# Reading a Binding Site Through Its Mutations: A Nanobody Against a Bacterial GAF Domain

The target is a GAF domain-containing protein from Bacteria, and the binder is a nanobody. GAF domains are a widespread family of sensory and regulatory modules. No experiment stands behind these notes: the structures, and every verdict on binding, were computed by a model, and whether any of these designs really binds is unknown.

The site poses a mixed chemical problem. The target offers greasy and aromatic side chains (Phe45, Leu62, Met69, Phe74, Val76, Phe114), a positive charge at Arg117, a negative one at Glu72, and polar groups at Asn111, Ser113, Asp115 and Ser122. A binder must cover the grease without stranding the charges and polar groups. The starting nanobody met this surface mostly with its third loop, CDR3, supported by CDR1 and CDR2. Each round tried one or two mutations on the working design, meaning the best so far. Residues are numbered sequentially along each chain.

Target sequence: MSIIDDFIGALELGQRSGAMTIEKTMDLILAKARRHTAAEAGSIFIVRPNADEPAELKACSLQNDRIQMNQETFSVPINKTSIAGYVAVTGEVVEVDDLYEISPNMPYSFNRSFDDRAGYRSKSMLAFPLKNYQGQVIGVVQLLNHINGVDELGTPTYEPFPFTFVDDMKSLISVLGAMVERTDLLFEIKKLRKEVEALRGIKA

Starting nanobody sequence: EVKLVESGGGLVQPGGSLRLSCAASGSDFSNFFLGWYRQTPGKQRDLVADIDPDGSTKYGDSVKGRFTISRDNTKNTVYLQMNSLKPEDTAVYYCYGIVFWYGDYWGQGTQVTVSS

A model of the two together, with the target as the first chain:
Amino acid sequence: MSIIDDFIGALELGQRSGAMTIEKTMDLILAKARRHTAAEAGSIFIVRPNADEPAELKACSLQNDRIQMNQETFSVPINKTSIAGYVAVTGEVVEVDDLYEISPNMPYSFNRSFDDRAGYRSKSMLAFPLKNYQGQVIGVVQLLNHINGVDELGTPTYEPFPFTFVDDMKSLISVLGAMVERTDLLFEIKKLRKEVEALRGIKA
Amino acid sequence: EVKLVESGGGLVQPGGSLRLSCAASGSDFSNFFLGWYRQTPGKQRDLVADIDPDGSTKYGDSVKGRFTISRDNTKNTVYLQMNSLKPEDTAVYYCYGIVFWYGDYWGQGTQVTVSS
Repeated sequence: MSIIDDFIGALELGQRSGAMTIEKTMDLILAKARRHTAAEAGSIFIVRPNADEPAELKACSLQNDRIQMNQETFSVPINKTSIAGYVAVTGEVVEVDDLYEISPNMPYSFNRSFDDRAGYRSKSMLAFPLKNYQGQVIGVVQLLNHINGVDELGTPTYEPFPFTFVDDMKSLISVLGAMVERTDLLFEIKKLRKEVEALRGIKA
Repeated sequence: EVKLVESGGGLVQPGGSLRLSCAASGSDFSNFFLGWYRQTPGKQRDLVADIDPDGSTKYGDSVKGRFTISRDNTKNTVYLQMNSLKPEDTAVYYCYGIVFWYGDYWGQGTQVTVSS
């Protein structure tokens, strides 16, 4: 216990000297991923328990260069009918050239309601699982609309994400997965520490 | 999981008023596009009113000037104030919400009947 406490203390001091929370780090990693891939938008979802209900994907970082996105505490269900849910269930990388042309044979589809309402065109997508060391999916990262130039009116032209970006993103996705796992482990260690302290205090 | 629950429907005389409410649970809906559709039997749902996250509103042509949509993000609730009601406003009214690309949500509906 004391050795574990010392290790946790060193990690916390390293974070304070870096002046970053996990949320700000998720925002930075997503911004780096978007810049590298020229993605107009992206999201990070983390698997969260939901009391007496099935686990859900909680939105933890949302970025879009054209749509104002306020800070959020919404969750989406984990099932194969959405791309994020499919990635969460299967652990597979999903690449879609045009979200409006997904084959009806695919288990997932794209919901166009927001695009229609907001006048936005979602086209290309690249989606990755975040995995812990045991290979379990603990989150999903999505990149939306690979920009390859602008048209005559200055409007971005969207292209498929080059397949090489799957390999390019491996390092950033692994770092994010490791950080999410570390945060979960630190939470569990603090929880266990409190339980031990409560047991020692039963006689008080 | 997001759930939308409507209330405030009922029977009202022509020229009367009703206020519908829709409460959301399972999520903070401050980023939702929210609104109301209505449906008469055998027809598709028609837009009544919607309100986006920044407060901008849009109304169906047949209700402009008579209906007002509003939202209270602190209560996760959207409202529809219906004034000068007409028999053609008789329908099942559905609350709906859109959270970006990640979900469309519909309530179970509440009946509004306008008749003498």

## 1. Ile98 to Pro

The first round changed Ile98, in the binder's CDR3, to Pro. The mutation was predicted to be deleterious, and the working design stayed as it was. Ile98 had been packed against the target's Ser113 and Phe114. The model could not place Pro98 reliably, so its new contacts are unknown. Proline is rigid and has less nonpolar surface than isoleucine, which may have cost some of that packing.

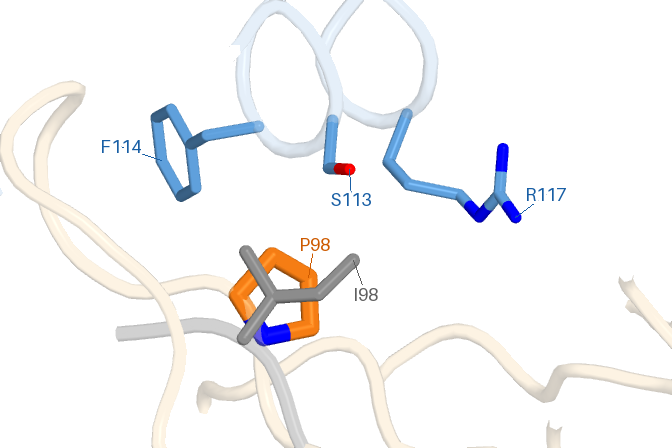
Ile98 to Pro, with the old side chain in gray, the new one in orange, and target residues Ser113, Phe114 and Arg117 in blue. Dashes in these pictures mark polar contacts in a single prediction; some don't hold up in repeat predictions, and the text doesn't count them.

## 2. Asp104 to Glu

Next, Asp104, near the end of CDR3, became Glu. Predicted binding was reduced, so the mutation was not kept. Asp104 had hydrogen bonded to the target's Asn111 and Ser113. Glutamate keeps the negative charge and adds one carbon of length, but its position was not modelled with confidence. The contacts therefore leave the result unexplained.

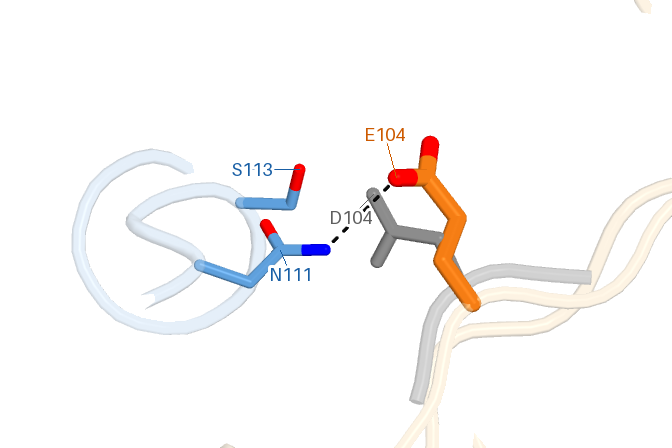
Asp104 to Glu, beside target residues Asn111 and Ser113.

## 3. Phe100 to Ile

This round replaced Phe100, in the middle of CDR3, with Ile. The variant was a poorer predicted binder, and the working design did not change. Phe100 had lain against Met69, Phe74 and Phe114 of the target. Ile100 had no trustworthy placement. Isoleucine is greasy but lacks an aromatic ring, and that loss of flat surface may explain the drop.

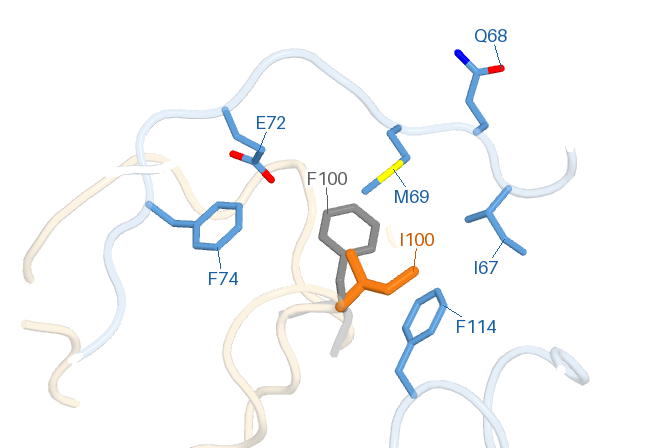
Phe100 to Ile, laid onto the earlier design's pose, near target residues Met69, Phe74 and Phe114.

## 4. Tyr96 to Asn

Here Tyr96, at the start of CDR3, was changed to Asn. The mutation was predicted to be beneficial and was carried forward. Neither side chain held a steady contact with the target, so any effect was probably indirect. Elsewhere, the backbone of the binder's Ile51 gained a hydrogen bond to Arg117, while that of Glu1 lost one to the target's Glu56. These small shifts do not fully account for the gain.

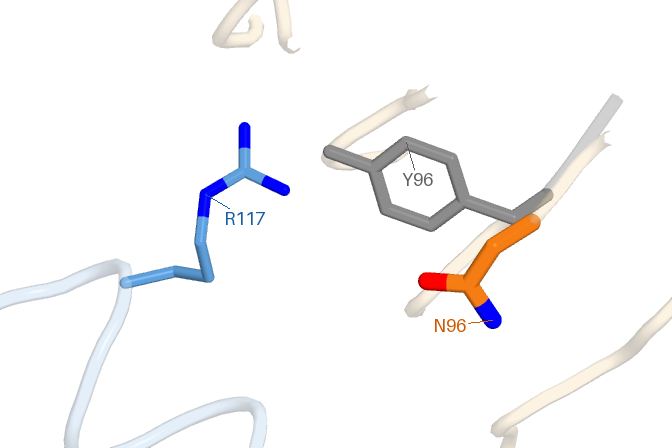
Tyr96 to Asn, with target residue Arg117.

## 5. Phe100 to Thr, with Tyr102 to Gly

Two CDR3 mutations came together: Phe100 to Thr and Tyr102 to Gly. Predicted binding was greatly reduced, and the pair was dropped. Phe100 had covered Ile67, Met69 and Phe114 of the target; Tyr102 had packed on Phe45 and Phe74 and hydrogen bonded to Ser43. Neither replacement could be placed with confidence. Both remove an aromatic ring, a likely reason for the loss, though the round cannot divide the blame.

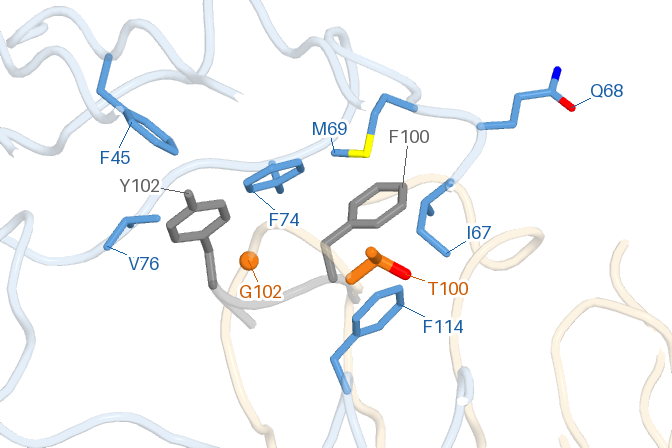
Phe100 to Thr and Tyr102 to Gly, laid onto the earlier design's pose, near target residues Phe45, Met69, Phe74 and Phe114.

## 6. Ile98 to Pro, with Tyr102 to Phe

Pro returned at position 98, this time with Tyr102 to Phe. The double mutant was a much poorer predicted binder, and the working design held. Ile98 had packed on the target's Ser113 and Phe114, and Tyr102 on Phe45 and Phe74, with a hydrogen bond to Ser43. Neither new side chain had a dependable position. Phenylalanine keeps the ring but cannot make that hydrogen bond. Pro98 had also done poorly alone, so it may have contributed, but the share of each is unresolved.

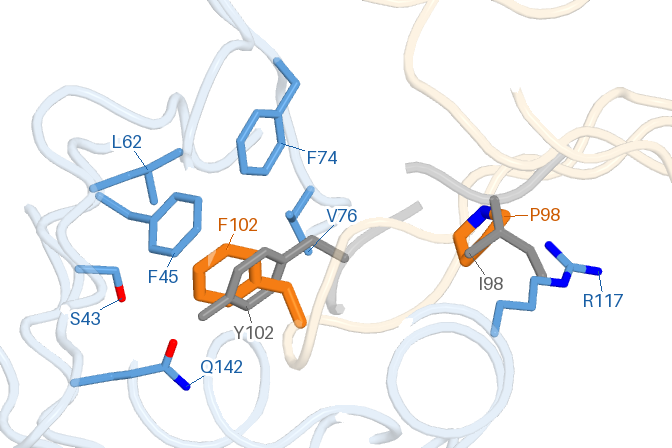
Ile98 to Pro and Tyr102 to Phe, near target residues Ser43, Phe45, Phe74 and Arg117.

## 7. Ile98 to Val

A gentler change followed at the same place, Ile98 to Val. It was predicted to be deleterious and was not adopted. Val98 still packed on the target's Ser113 and Phe114, but the surroundings of Arg117 changed. The binder's Asp50 lost its packing and salt bridge there, and Ile51 its backbone hydrogen bond, while Tyr37 and Asn96 gained hydrogen bonds to the same arginine. Losing the charge pairing may have outweighed those gains.

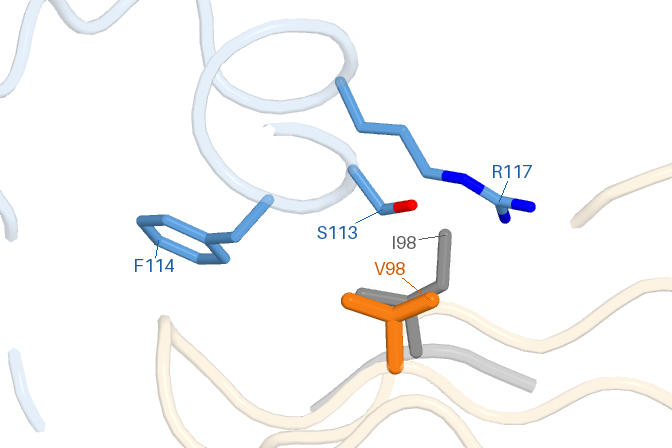
Ile98 to Val, with target residues Ser113, Phe114 and Arg117.

## 8. Gly103 to Ala

In this round Gly103, late in CDR3, became Ala. Predicted binding was improved, and Ala103 joined the working design. Glycine had made no steady contact; alanine just reached the target's Val76. Tyr102 meanwhile lost its hydrogen bond to Ser43. The added methyl group is nonpolar, as valine is, and that match may have helped, though so light a touch is thin evidence.

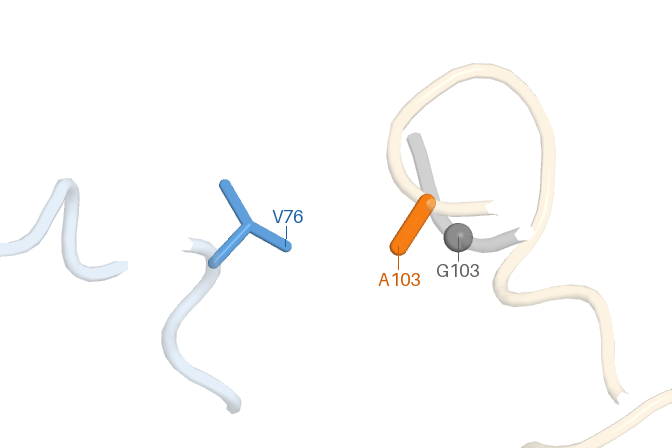
Gly103 to Ala, beside target residue Val76.

## 9. Ile98 to Leu, with Tyr102 to Trp

Another CDR3 pair was tested: Ile98 to Leu and Tyr102 to Trp. It was predicted to be strongly deleterious and went no further. Ile98 had packed on Ser113 and Phe114 of the target, and Tyr102 on Phe45, Leu62 and Phe74. The model settled on no position for either newcomer. Leucine differs from isoleucine in shape and tryptophan is bulkier than tyrosine, so a poor fit is plausible at one site or both.

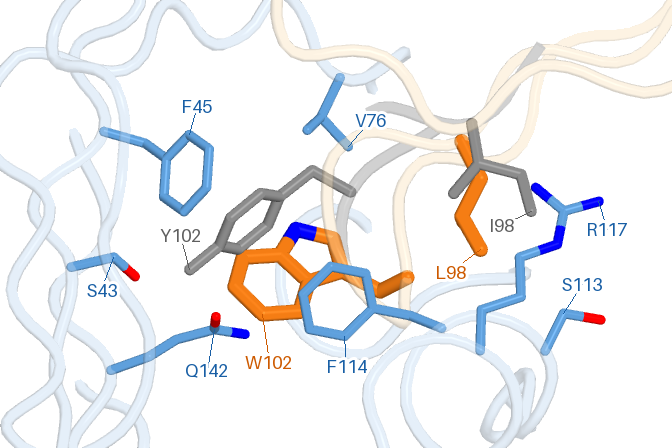
Ile98 to Leu and Tyr102 to Trp, near target residues Phe45, Val76, Ser113 and Phe114.

## 10. Phe100 to Lys

Phe100 was then changed to Lys. The result was a much poorer predicted binder, and the working design was left alone. Phe100 had been resting on the target's Met69 and Phe114. Lys100 had no reliable pose. Putting a positive charge where an aromatic ring had met nonpolar side chains is a likely cause.

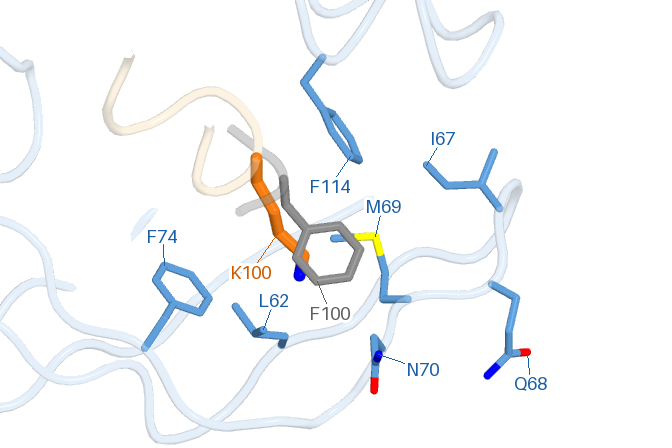
Phe100 to Lys, near target residues Met69, Phe74 and Phe114.

## 11. Asp52 to Arg

This mutation was in CDR2, Asp52 to Arg. Predicted binding was reduced, and Asp52 was retained. In the working design Asp52 formed a salt bridge with the target's Arg117. Arg52 instead hydrogen bonded to that residue's backbone. Backbone hydrogen bonds from the binder's Phe33 and Ile51 to Arg117 disappeared, as did Trp101's packing on Met69, while Ser30, Asn31 and Asn96 gained hydrogen bonds. Swapping an attraction for two like charges probably did the harm.

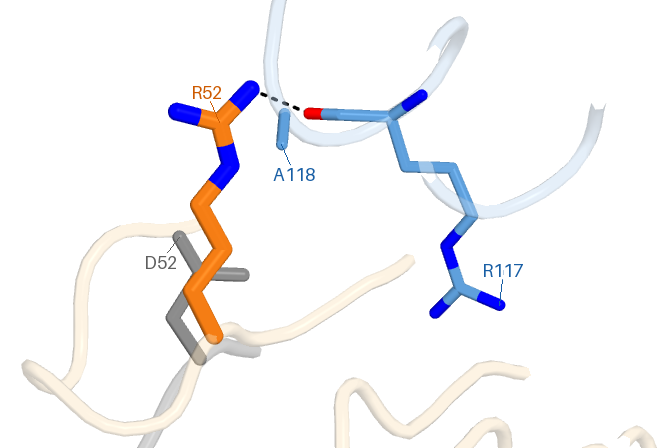
Asp52 to Arg, with target residues Arg117 and Ala118.

## 12. Phe33 to Leu

Attention moved to CDR1, with Phe33 to Leu. The mutation was predicted to be strongly deleterious, and Phe33 stayed. It had packed on the target's Phe114 and Arg117, with its backbone hydrogen bonded to Arg117. Leu33 could not be placed confidently. Leucine is nonpolar but has no ring, which suggests that aromatic surface mattered here.

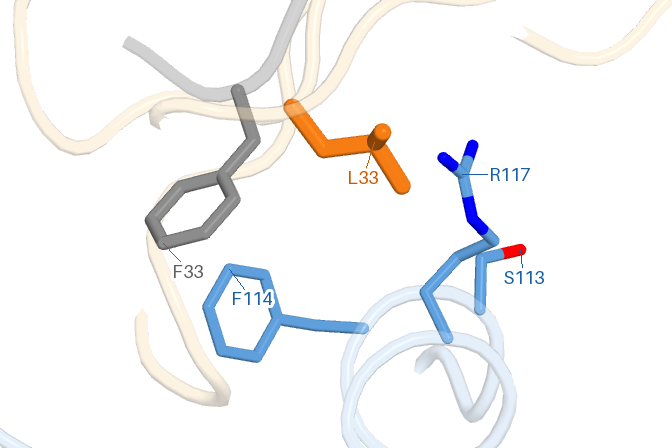
Phe33 to Leu, with target residues Ser113, Phe114 and Arg117.

## 13. Tyr102 to Phe, with Asp104 to Glu

Two mutations seen before now came as a pair: Tyr102 to Phe and Asp104 to Glu. The double mutant was a better predicted binder and became the working design. Phe102 kept the packing on the target's Phe45, Leu62 and Phe74, and Glu104 kept the hydrogen bonds to Asn111 and Ser113. Tyr102 had already lost its hydrogen bond to Ser43, so shedding a hydroxyl from a greasy pocket may have cost little. The round does not show which mutation helped.

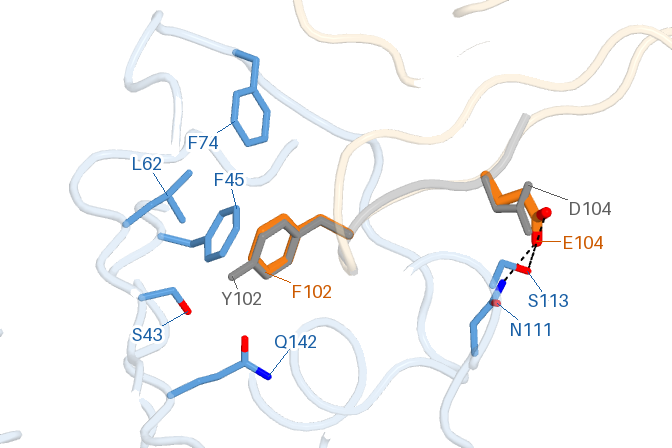
Tyr102 to Phe and Asp104 to Glu, near target residues Phe45, Phe74, Asn111 and Ser113.

## 14. Ile98 to Val, with Phe100 to Ile

The next pair was Ile98 to Val and Phe100 to Ile. Predicted binding fell sharply, and neither mutation was kept. Ile98 had packed on the target's Ser113 and Phe114, and Phe100 on Met69 and Phe114. Neither replacement had a dependable position. Both take nonpolar bulk away from around Phe114, a reasonable explanation, and each had also been unfavorable alone.

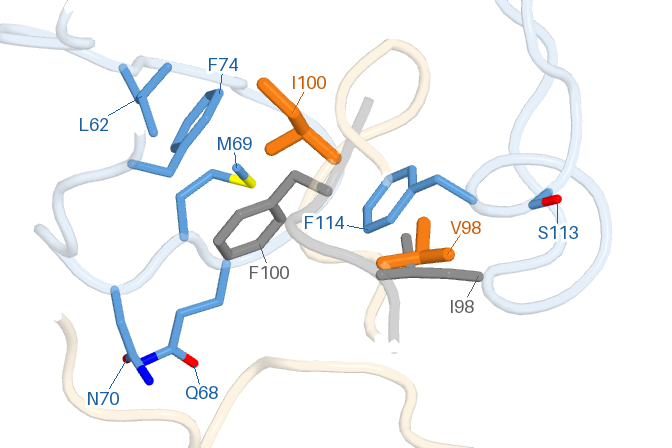
Ile98 to Val and Phe100 to Ile, near target residues Met69, Phe74, Ser113 and Phe114.

## 15. Ala103 to Ile

Ala103 was enlarged to Ile. This was a far poorer predicted binder, and alanine remained. Ala103 had been packing on the target's Val76, but Ile103 had no trustworthy placement. Both residues are nonpolar, so size is the likelier problem: the space may suit one methyl group but not a branched chain.

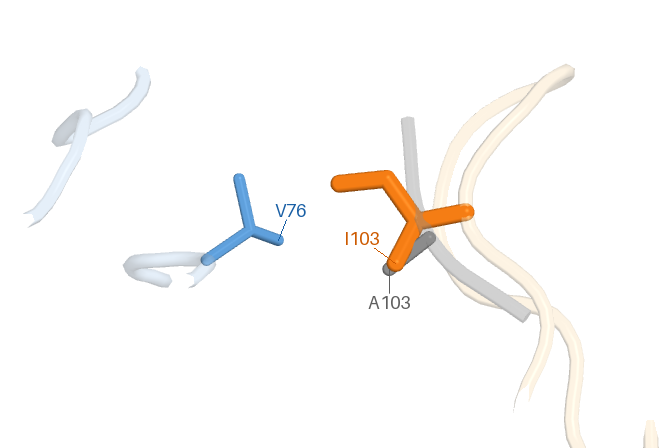
Ala103 to Ile, laid onto the earlier design's pose, beside target residue Val76.

## 16. Ile98 to Val, in the newer design

Ile98 to Val was tried again, now alongside Phe102, Ala103 and Glu104. It was predicted to be strongly deleterious, and Ile98 was kept. Val98 held on to the target's Phe114 but lost Ser113. Around Arg117, Asp52 lost its salt bridge, Asp50 its packing and Ile51 its backbone hydrogen bond; a hydrogen bond from Asn96 and packing of Asn31 on Phe74 were gained. Valine is one carbon smaller, so it may simply fill the site less well.

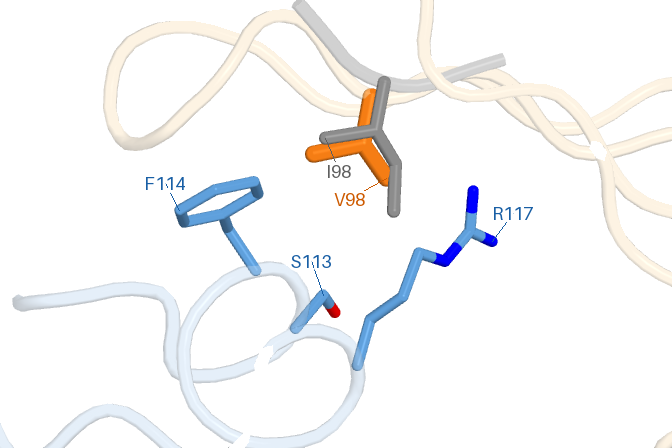
Ile98 to Val in the later design, with target residues Ser113, Phe114 and Arg117.

## 17. Trp101 to Asn

This round changed Trp101, in CDR3, to Asn. Predicted binding was greatly reduced, and Trp101 was retained. It had packed on the target's Ile67, Met69, Phe110, Phe114 and Tyr120, and hydrogen bonded to Asp115 and Ser122. Asn101 kept only Phe110, Phe114 and the Ser122 hydrogen bond. A few contacts appeared elsewhere, but a small polar side chain probably could not replace so much aromatic surface.

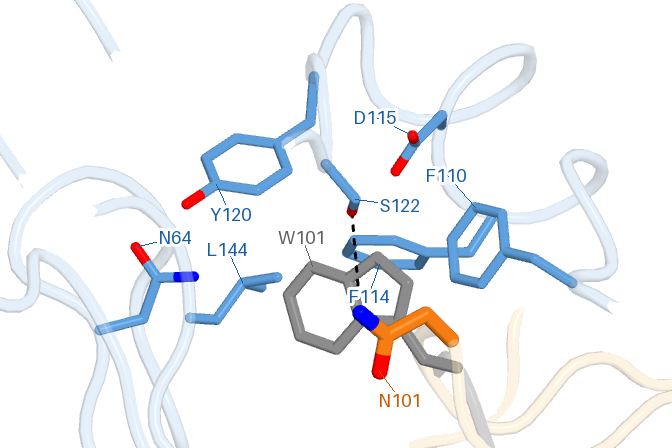
Trp101 to Asn, near target residues Phe110, Phe114, Asp115, Tyr120 and Ser122.

## 18. Asp28 to Ser, with Phe100 to Ile

Asp28 to Ser, in CDR1, was combined with Phe100 to Ile. The pair was a much poorer predicted binder and was set aside. Asp28 had sat close to the target's Glu72, an unfavorable pairing of like charges, while Phe100 had packed on Met69 and Phe114. Neither new side chain was placed with confidence. Losing the ring at 100 is a plausible cause, since Ile100 had been unfavorable before, but the effect of Ser28 remains hidden.

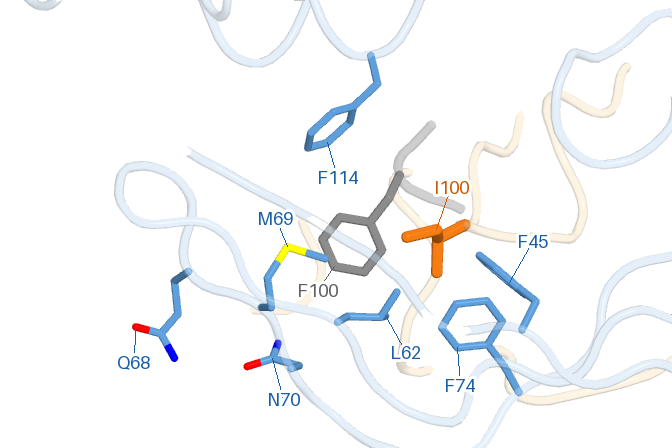
Phe100 to Ile, laid onto the earlier design's pose, near target residues Met69, Phe74 and Phe114.

## The best design

The best design overall was the one reached in round 13. It carries Asn96, Phe102, Ala103 and Glu104, and is predicted to bind far better than the start.

Final nanobody sequence: EVKLVESGGGLVQPGGSLRLSCAASGSDFSNFFLGWYRQTPGKQRDLVADIDPDGSTKYGDSVKGRFTISRDNTKNTVYLQMNSLKPEDTAVYYCNGIVFWFAEYWGQGTQVTVSS

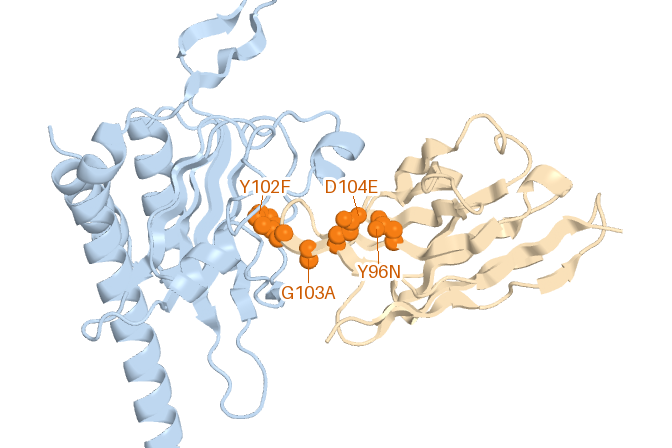
The whole final complex, with the target in pale blue, the binder in pale orange, and the side chains that differ from the start as orange spheres.

## What this target wants from a binder

The predictions favor a CDR3 that presents nonpolar and aromatic side chains to the target's greasy surface. Position 98 favors isoleucine: valine alone was worse in two backgrounds, proline was worse alone, and leucine was seen only in a failed pair. Position 100 favors phenylalanine over isoleucine or lysine; threonine also failed, but only in a pair. Position 101 favors tryptophan, which combines broad packing with hydrogen bonds, over asparagine. In CDR1, position 33 favors phenylalanine over leucine.

Position 102 seems to want an aromatic ring of moderate size. Phenylalanine appears in the best design, but its own contribution was never isolated, and glycine and tryptophan failed only in pairs. Position 103 favors alanine, with glycine too little and isoleucine apparently too much. At 104 an acid meets Asn111 and Ser113; glutamate was worse alone in the starting design yet part of a successful pair later, so the choice of acid seems to depend on context.

Near the target's Arg117, the predictions favor keeping negative charge. Asp52 was better than arginine, and Asp50 also forms a salt bridge there, though it was never mutated. Asparagine at 96 was favored over tyrosine for reasons the contacts leave unclear. What to avoid is positive charge facing Arg117 or the greasy surface, loss of aromatic rings, and excess bulk beside Val76. Asp28, still close to Glu72, is an open question that a mutation tested on its own could address.